# Nanobody design against bacterial pyrroloquinoline-quinone synthase

The binder covered a largely helical surface of bacterial pyrroloquinoline-quinone synthase, where aliphatic and aromatic side chains lay alongside polar and charged ones. It was a nanobody (VHH) of 112 residues, and at the start it met this surface with its three binding loops, CDR1, CDR2 and CDR3, and part of its framework.

Target sequence: MLITDTLSPQAFEEALRAKGAFYHIHHPYHIAMHNGDATREQIQGWVANRFYYQTTIPLKDAAIMANCPDAQTRRKWVQRILDHDGSHGEDGGIEAWLRLGEAVGLSRDDLLSERHVLPGVRFAVDAYLISLVAPAGRRRPAAP

Starting nanobody: EVQLVESGGGLVQAGGSLRLSCVASGISSSIYPLAWYRQPPGNERDWVATILSSIPLYADSVKGRFTVSRDNAKNTLYLQMNSLEPEDTATYYCWDLDDGIWGQGTLVTVSS

Predicted complex (target, then binder):
């Protein structure tokens, strides 16, 4: 049974955001950034590691849509993909992150190569994406 | 659930000042990173200013003229723009770095 079989569209979106917030909160520089204690190098690290998450958002949104039976809700997720990837000559959030990286002293290649992505962050982001690709919070589907 | 509403844009003469506001709803964290971007007519959207942690960051073109600040109690990001130049004419956007959400924008026109 998919997590959404008994949930309203609004409750389904809330459950997905709760999963995202859980993985979001565990990024390694989060506490230093929250407390105002981050060094310049930690800010750079935070940006480079968050960029990795940002690159997975369109993939995550596609996985969510594949498991969402409600067309109105799917249209919201399509818009989220466009907000990140851009459309029709307008840049999206991915490009905005690259510009932020440059502003904090990273090159575009520092971000695009993923060379500064910490193994723990990569594991957490990949695990989050995998949890959304599999049906219903990882319950095996009982029916299509 | 997250919405960003910019305000404070308008027409101003060169040398003047404006103060922009971005109110974020559905956000309760003091570390929620909000940034100012701008899109000049016919050009790409460019980063202007943000606060990461407690450190304000500025594009070189606005350093010394613009000041970014944040009121965490109100979930509001501010941009104080002084000594405005015609080249500052743009639609100014607030951007939620974590969720990739843009506000609707507020137009700033600086006349000579």
């Amino acid at each position: 049974m998919l997590i959404t079989d008994t949930l309203s569209p609004q409750a389904f979106e809330e459950a997905l955001r709760a999963k995202g917030a859980f993985y979001h909160i565990h990024h390694p520089y989060h506490i230093a950034m929250h407390n105002g204690d981050a060094t310049r190098e930690q800010i750079q690290g935070w940006v480079a590691n968050r960029f990795y998450y940002q690159t997975t958002i369109p993939l995550k949104d596609a996985a969510i849509m594949a498991n969402c039976p409600d067309a109105q809700t799917r249209r919201k997720w399509v818009q989220r993909i466009l907000d990140h990837d851009g459309s029709h000559g307008e840049d999206g959030g991915i490009e905005a992150w690259l510009r932020l990286g440059e502003a904090v002293g990273l090159s575009r290649d520092d971000l695009l190569s993923e060379r500064h992505v910490l193994p723990g962050v990569r594991f957490a982001v990949d695990a989050y994406l995998i949890s959304l690709v599999a049906p219903a919070g990882r319950r095996r589907p009982a029916a299509p | 659930e997250v919405q960003l509403v910019e305000s404070g844009g308008g027409l101003v003469q060169a040398g003047g000042s404006l103060r922009l506001s971005c109110v974020a709803s559905g956000i309760s964290s003091s570390i929620y990173p909000l940034a100012w971007y701008r899109q000049p007519p016919g050009n790409e959207r460019d980063w202007v200013a943000t606060i990461l942690s407690s450190i304000p960051l500025y594009a070189d073109s606005v350093k010394g003229r613009f000041t970014v600040s944040r009121d965490n109690a109100k979930n509001t990001l501010y941009l104080q723009m002084n000594s405005l130049e015609p080249e500052d004419t743009a639609t100014y956007y607030c951007w939620d770095l974590d969720d990739g959400i843009w506000g609707q924008g507020t137009l700033v026109t600086v006349s000579s």

All interfaces here were predicted, and every change in binding was judged by a computational model, not measured. Each step mutated the working design, meaning the best design up to that point. Residues are numbered sequentially along each chain, not by an antibody scheme.

1. Ser53Gly, in CDR2, ranked level with the starting design. The serine had rested against target Met33, whereas glycine only grazed it, and the nanobody settled in a different position. The serine's contact seemed to be worth little in this setting, and the mutation was not kept.

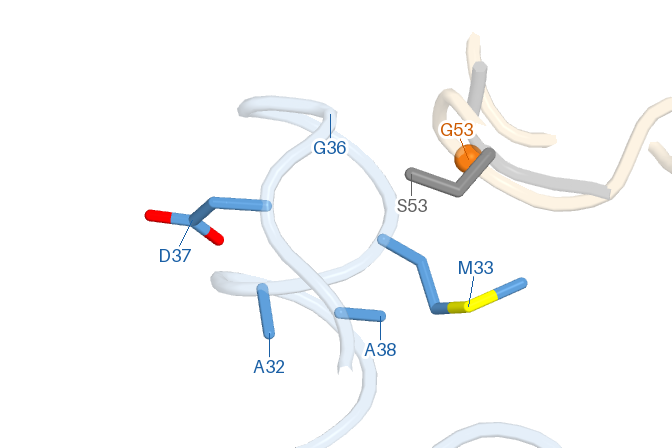
Ser53Gly near target Met33, Gly36 and Ala38, with the old side chain in gray, the new one in orange and target residues in blue. Each close-up shows one of several predicted models, with close polar atoms joined by dashes; the text counts only contacts that most of the models share.

2. Ser54Gly, at the next CDR2 position, left predicted binding essentially unchanged. Neither residue made a lasting contact with the target. The neighboring binder Ser53 gained a hydrogen bond to the backbone of target Ala38, but this brought no net benefit, and the starting sequence remained the working design.

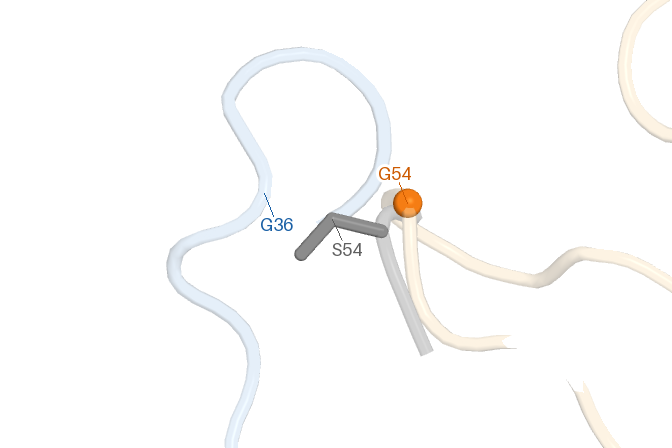
Ser54Gly, shown with target Gly36.

3. Ser53Gly combined with Asp99Asn, in CDR3, scored on a par with the working design. Glycine again kept only a faint contact with target Met33. Binder Asp99 had had no regular partner, and its neutral counterpart merely brushed target His84. Neither mutation was carried forward.

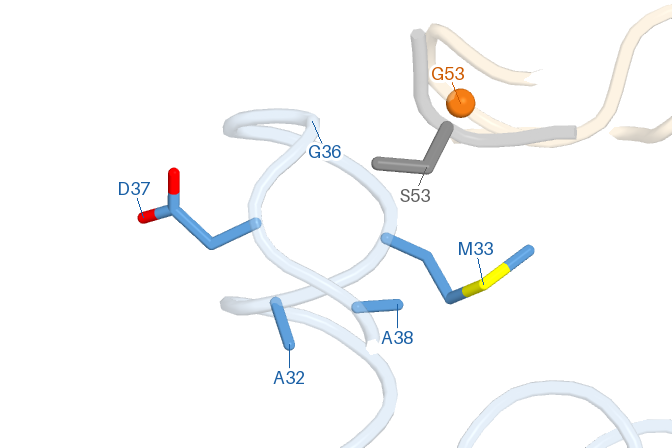
Ser53Gly, one of the paired mutations, with target Met33, Gly36 and Ala38.

4. Ile31Ala, in CDR1, made no appreciable difference to the ranking. Isoleucine had lain against target His30 and His34, while alanine scarcely reached His34, and the binder moved on the surface. The contacts did not explain why this loss was tolerated. Ile31 stayed.

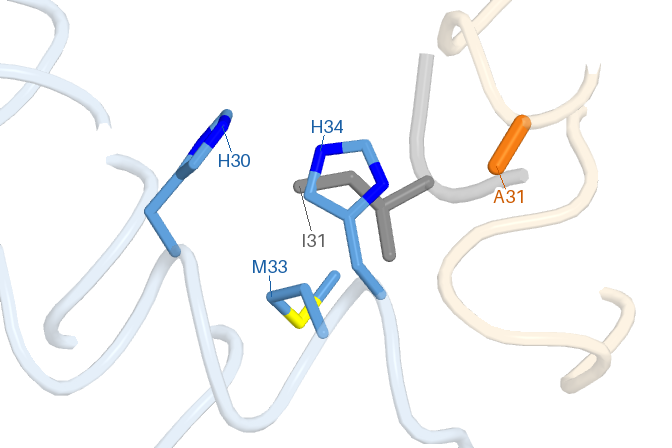
Ile31Ala beside target His30, Met33 and His34.

5. Leu97Tyr, in CDR3, made predicted binding much stronger. Leucine had leaned on target Trp97, with backbone hydrogen bonds to that residue and to target Gln54. Tyrosine gave up the Gln54 bond, kept the other, and spread across target Ala96, Trp97 and Leu100. Binder Tyr32 also came to lie against target Arg50. The broad aromatic ring probably covered this nonpolar stretch of helix more fully than leucine could. This variant became the working design.

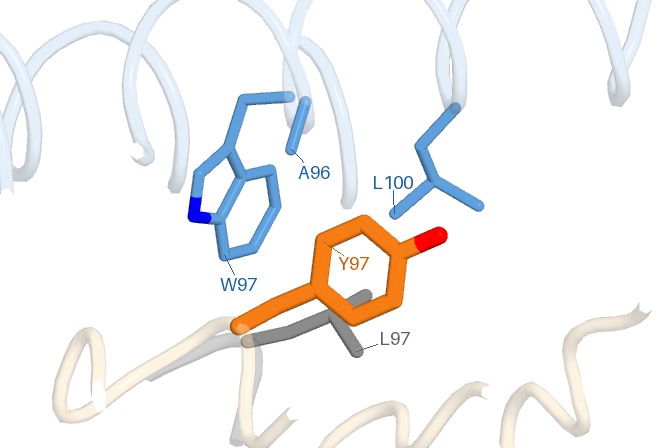
Leu97Tyr with target Ala96, Trp97 and Leu100.

6. Ile31Trp in CDR1 and Leu52Ile in CDR2 together ranked better than the working design. Both positions kept the target partners they had by then: His30, Met33, His34 and Trp46 for position 31, and Met33, Ile43 and Trp46 for position 52. Binder Pro33 lost contact with target Trp97. The larger indole ring or the differently branched isoleucine may have fitted the same surface more closely, but neither was tested alone. Both were carried forward.

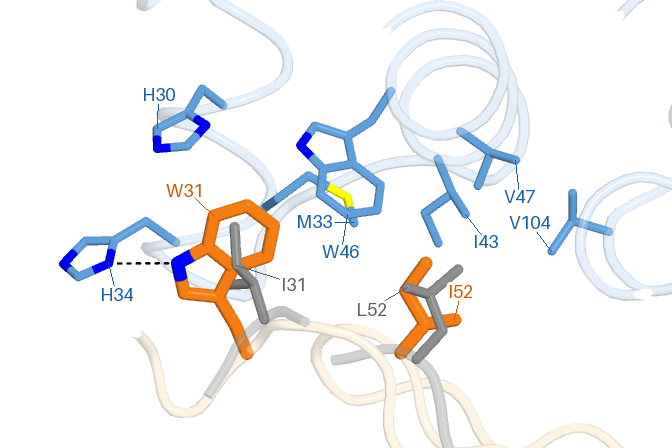
Ile31Trp and Leu52Ile among target His30, Met33, His34, Ile43 and Trp46.

7. Ser53Gly, made in this new background, scored below the working design. The serine now hydrogen-bonded to the backbone of target Met33 as well as resting on that residue, and glycine left only a marginal contact. That bond had been absent in steps 1 and 3, which may be why removing the hydroxyl had cost nothing there. Ser53 was retained.

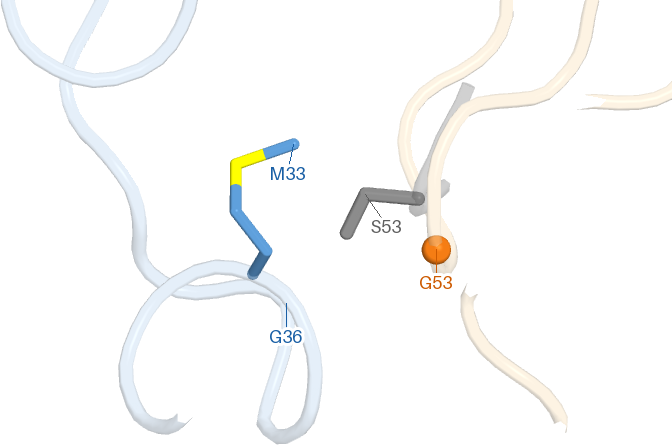
Ser53Gly next to target Met33 and Gly36.

8. Thr50Met in CDR2 with Asp98Gln in CDR3 was strongly disfavored by the calculation. Methionine made fuller contact with target Leu100 than threonine had, binder Ile52 also reached that leucine, and binder Tyr32 gained a hydrogen bond to target Arg50. However, Asp98 had formed a salt bridge with Arg50 and had bonded to target Gln54 through both backbone and side chain, and the uncharged glutamine kept none of this. Loss of that polar network was the likelier cause, although the two mutations were not separated. Both were discarded.

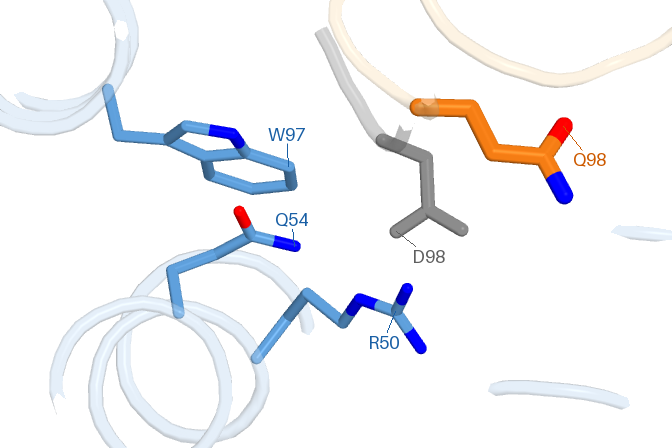
Asp98Gln with target Arg50, Gln54 and Trp97.

9. With Leu57Trp, in CDR2, predicted binding was much weaker. Leucine had sat against target Ala103, whereas tryptophan lay on target Arg40, Ile43 and Val104. Binder Ile55 also met Arg40, and binder Ile52 exchanged target Met33 for Leu100. Farther away, binder Tyr32 left target Arg50, and binder Tyr97 lost its backbone hydrogen bond to target Trp97. Making room for the bulky ring apparently disturbed more useful contacts than it created, and Leu57 stayed.

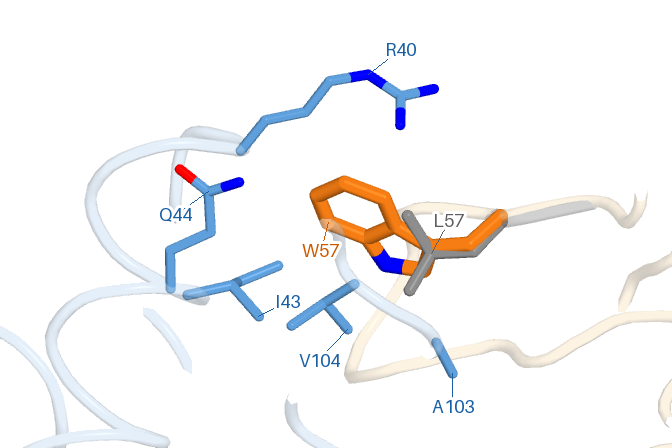
Leu57Trp near target Arg40, Ile43, Ala103 and Val104, with the earlier binder superimposed on the new pose.

10. Gly100Ala, in CDR3, scored above the working design. Glycine had made no consistent contact, while alanine nestled against target Asp83 and His84. The added methyl group probably filled a small gap beside this helix, and it may also have made the loop less flexible. The mutation joined the working design.

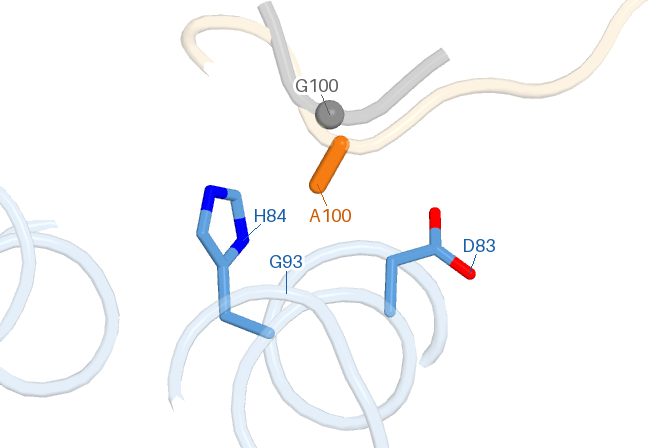
Gly100Ala with target Asp83, His84 and Gly93.

11. Ser54Glu, in CDR2, was neither favored nor disfavored. Glutamate made closer contact than serine with Gly36, in a target loop, but its charge found no partner, which may explain the lack of gain. It was not adopted.

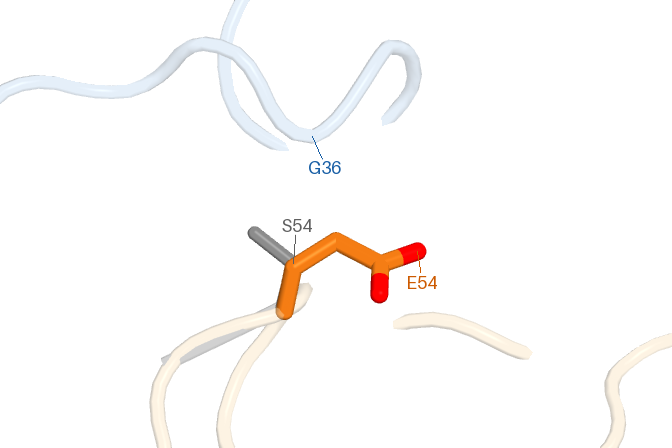
Ser54Glu beside target Gly36.

12. Ile52Asn, in CDR2, ranked far worse. Isoleucine had fitted against target Met33, Ile43 and Trp46, and asparagine held on to Trp46 alone. The nanobody repositioned: its Trp31 came away from target Met33 and His34, and its Pro33 from target Leu100. New contacts of binder Thr50 with Leu100 and binder Ile55 with target Gly36 did not compensate. A polar amide was presumably a poor match for this hydrophobic cluster, and Ile52 was kept.

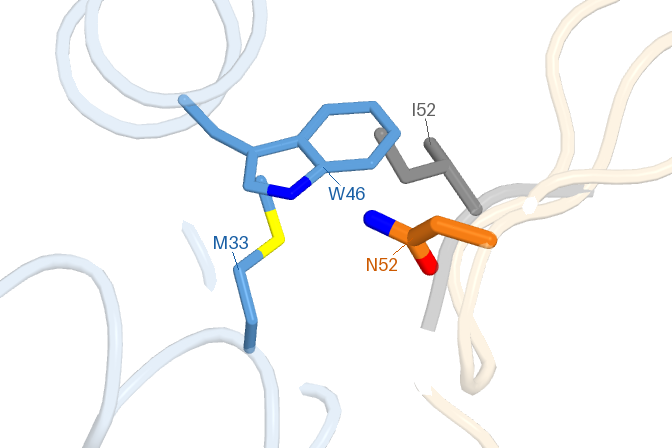
Ile52Asn with target Met33 and Trp46, the earlier binder overlaid on the new pose.

13. Tyr97Ser, in CDR3, scored far below the working design. Serine still touched target Trp97 and made a backbone hydrogen bond to target Gln54, but it lost the ring's contacts with target Ala96 and Leu100. In the altered binding position, binder Asp98 lost a hydrogen bond to Gln54 and binder Ala100 parted from target Asp83, although binder Tyr32, Tyr37 and Gln39 made new interactions. As in step 5, coverage of the nonpolar helix face appeared to matter more than the backbone bond to Gln54. Tyr97 remained.

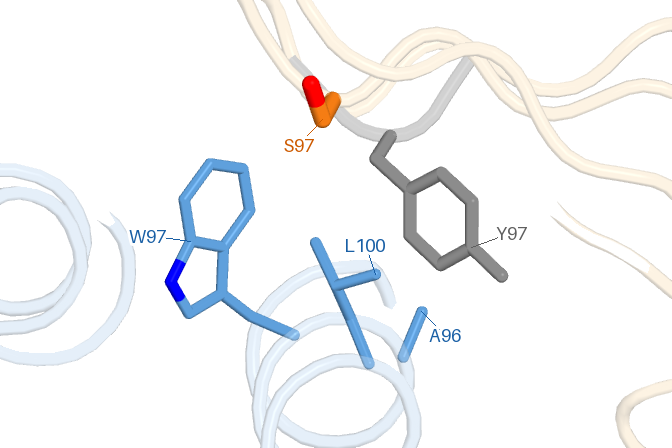
Tyr97Ser alongside target Ala96, Trp97 and Leu100.

14. Ile101Val, in CDR3, had no clear effect on predicted binding. Isoleucine had only skimmed target Arg80, and the shorter valine made no persistent contact, so there was probably little to lose. The working design was unchanged.

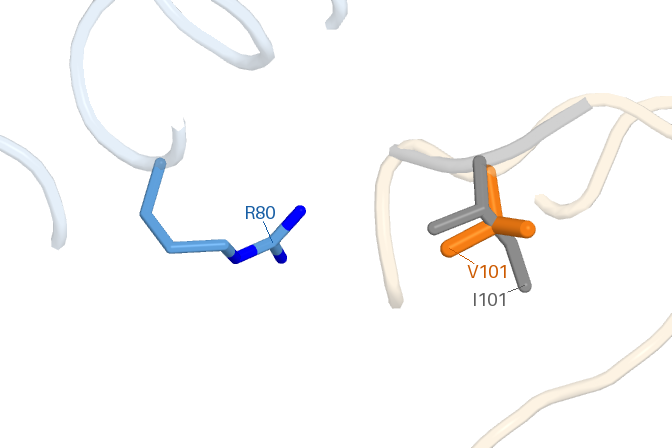
Ile101Val, shown with target Arg80.

15. Asp99Asn, this time alone, ranked alongside the working design. Both residues hydrogen-bonded to target Arg80 through the CDR3 backbone, an interaction that did not require a charged side chain. This was consistent with step 3, and Asp99 was left in place.

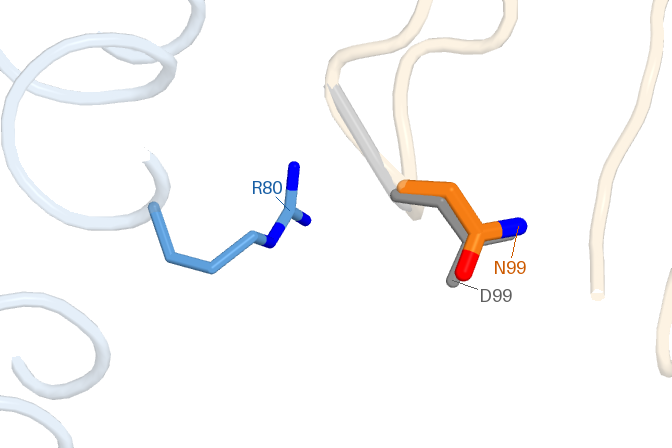
Asp99Asn next to target Arg80.

16. Ile55Val, in CDR2, scored about even with the working design. Valine lay against target Ile43 as isoleucine had, suggesting that either branched hydrophobic side chain was sufficient. The mutation was not taken up.

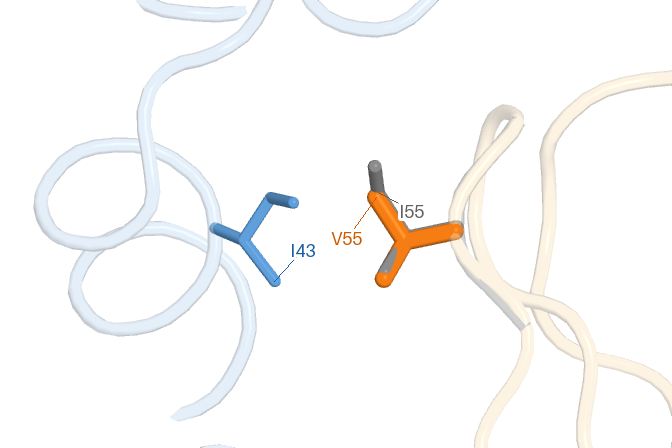
Ile55Val beside target Ile43.

The best design overall was the one reached in step 10, carrying Ile31Trp, Leu52Ile, Leu97Tyr and Gly100Ala. It ranked far better than the starting nanobody, and its interface was predicted with confidence.

Final nanobody: EVQLVESGGGLVQAGGSLRLSCVASGISSSWYPLAWYRQPPGNERDWVATIISSIPLYADSVKGRFTVSRDNAKNTLYLQMNSLEPEDTATYYCWDYDDAIWGQGTLVTVSS

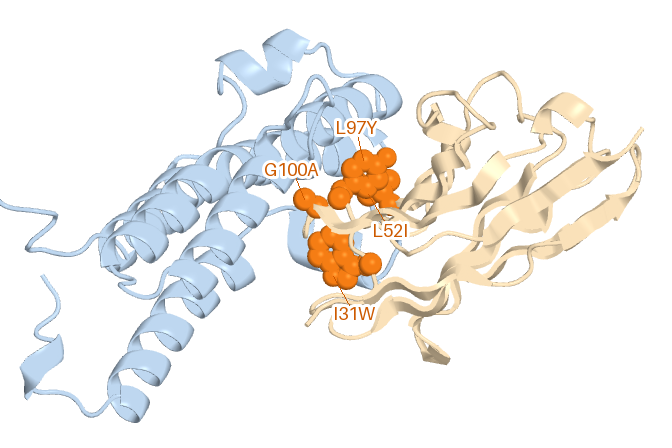
The whole final complex, with the target in pale blue, the binder in pale orange and the side chains that differ from the start as orange spheres.

Against this target, the predictions favored a binder that covered two hydrophobic patches. Target Ala96, Trp97 and Leu100 were best matched by an aromatic ring at binder position 97, where tyrosine far outranked leucine and serine. Target Met33, Ile43 and Trp46 suited a branched nonpolar residue at position 52. Next to it, tryptophan at 31 extended over target His30 and His34, though its benefit was seen only together with Ile52.

Around these patches, the calculation preferred serine at binder position 53, bonded to the backbone of target Met33, and alanine at 100, against target Asp83 and His84. It probably also favored an acidic residue at 98, facing target Arg50 and Gln54. Binder positions 54, 55, 99 and 101 were indifferent to the substitutions tried. The changes to avoid, as predicted, were a polar residue at 52, a small polar one at 97, a bulky ring at 57, glycine at 53 once the serine's hydrogen bond had formed, and methionine at 50 combined with loss of the charge at 98.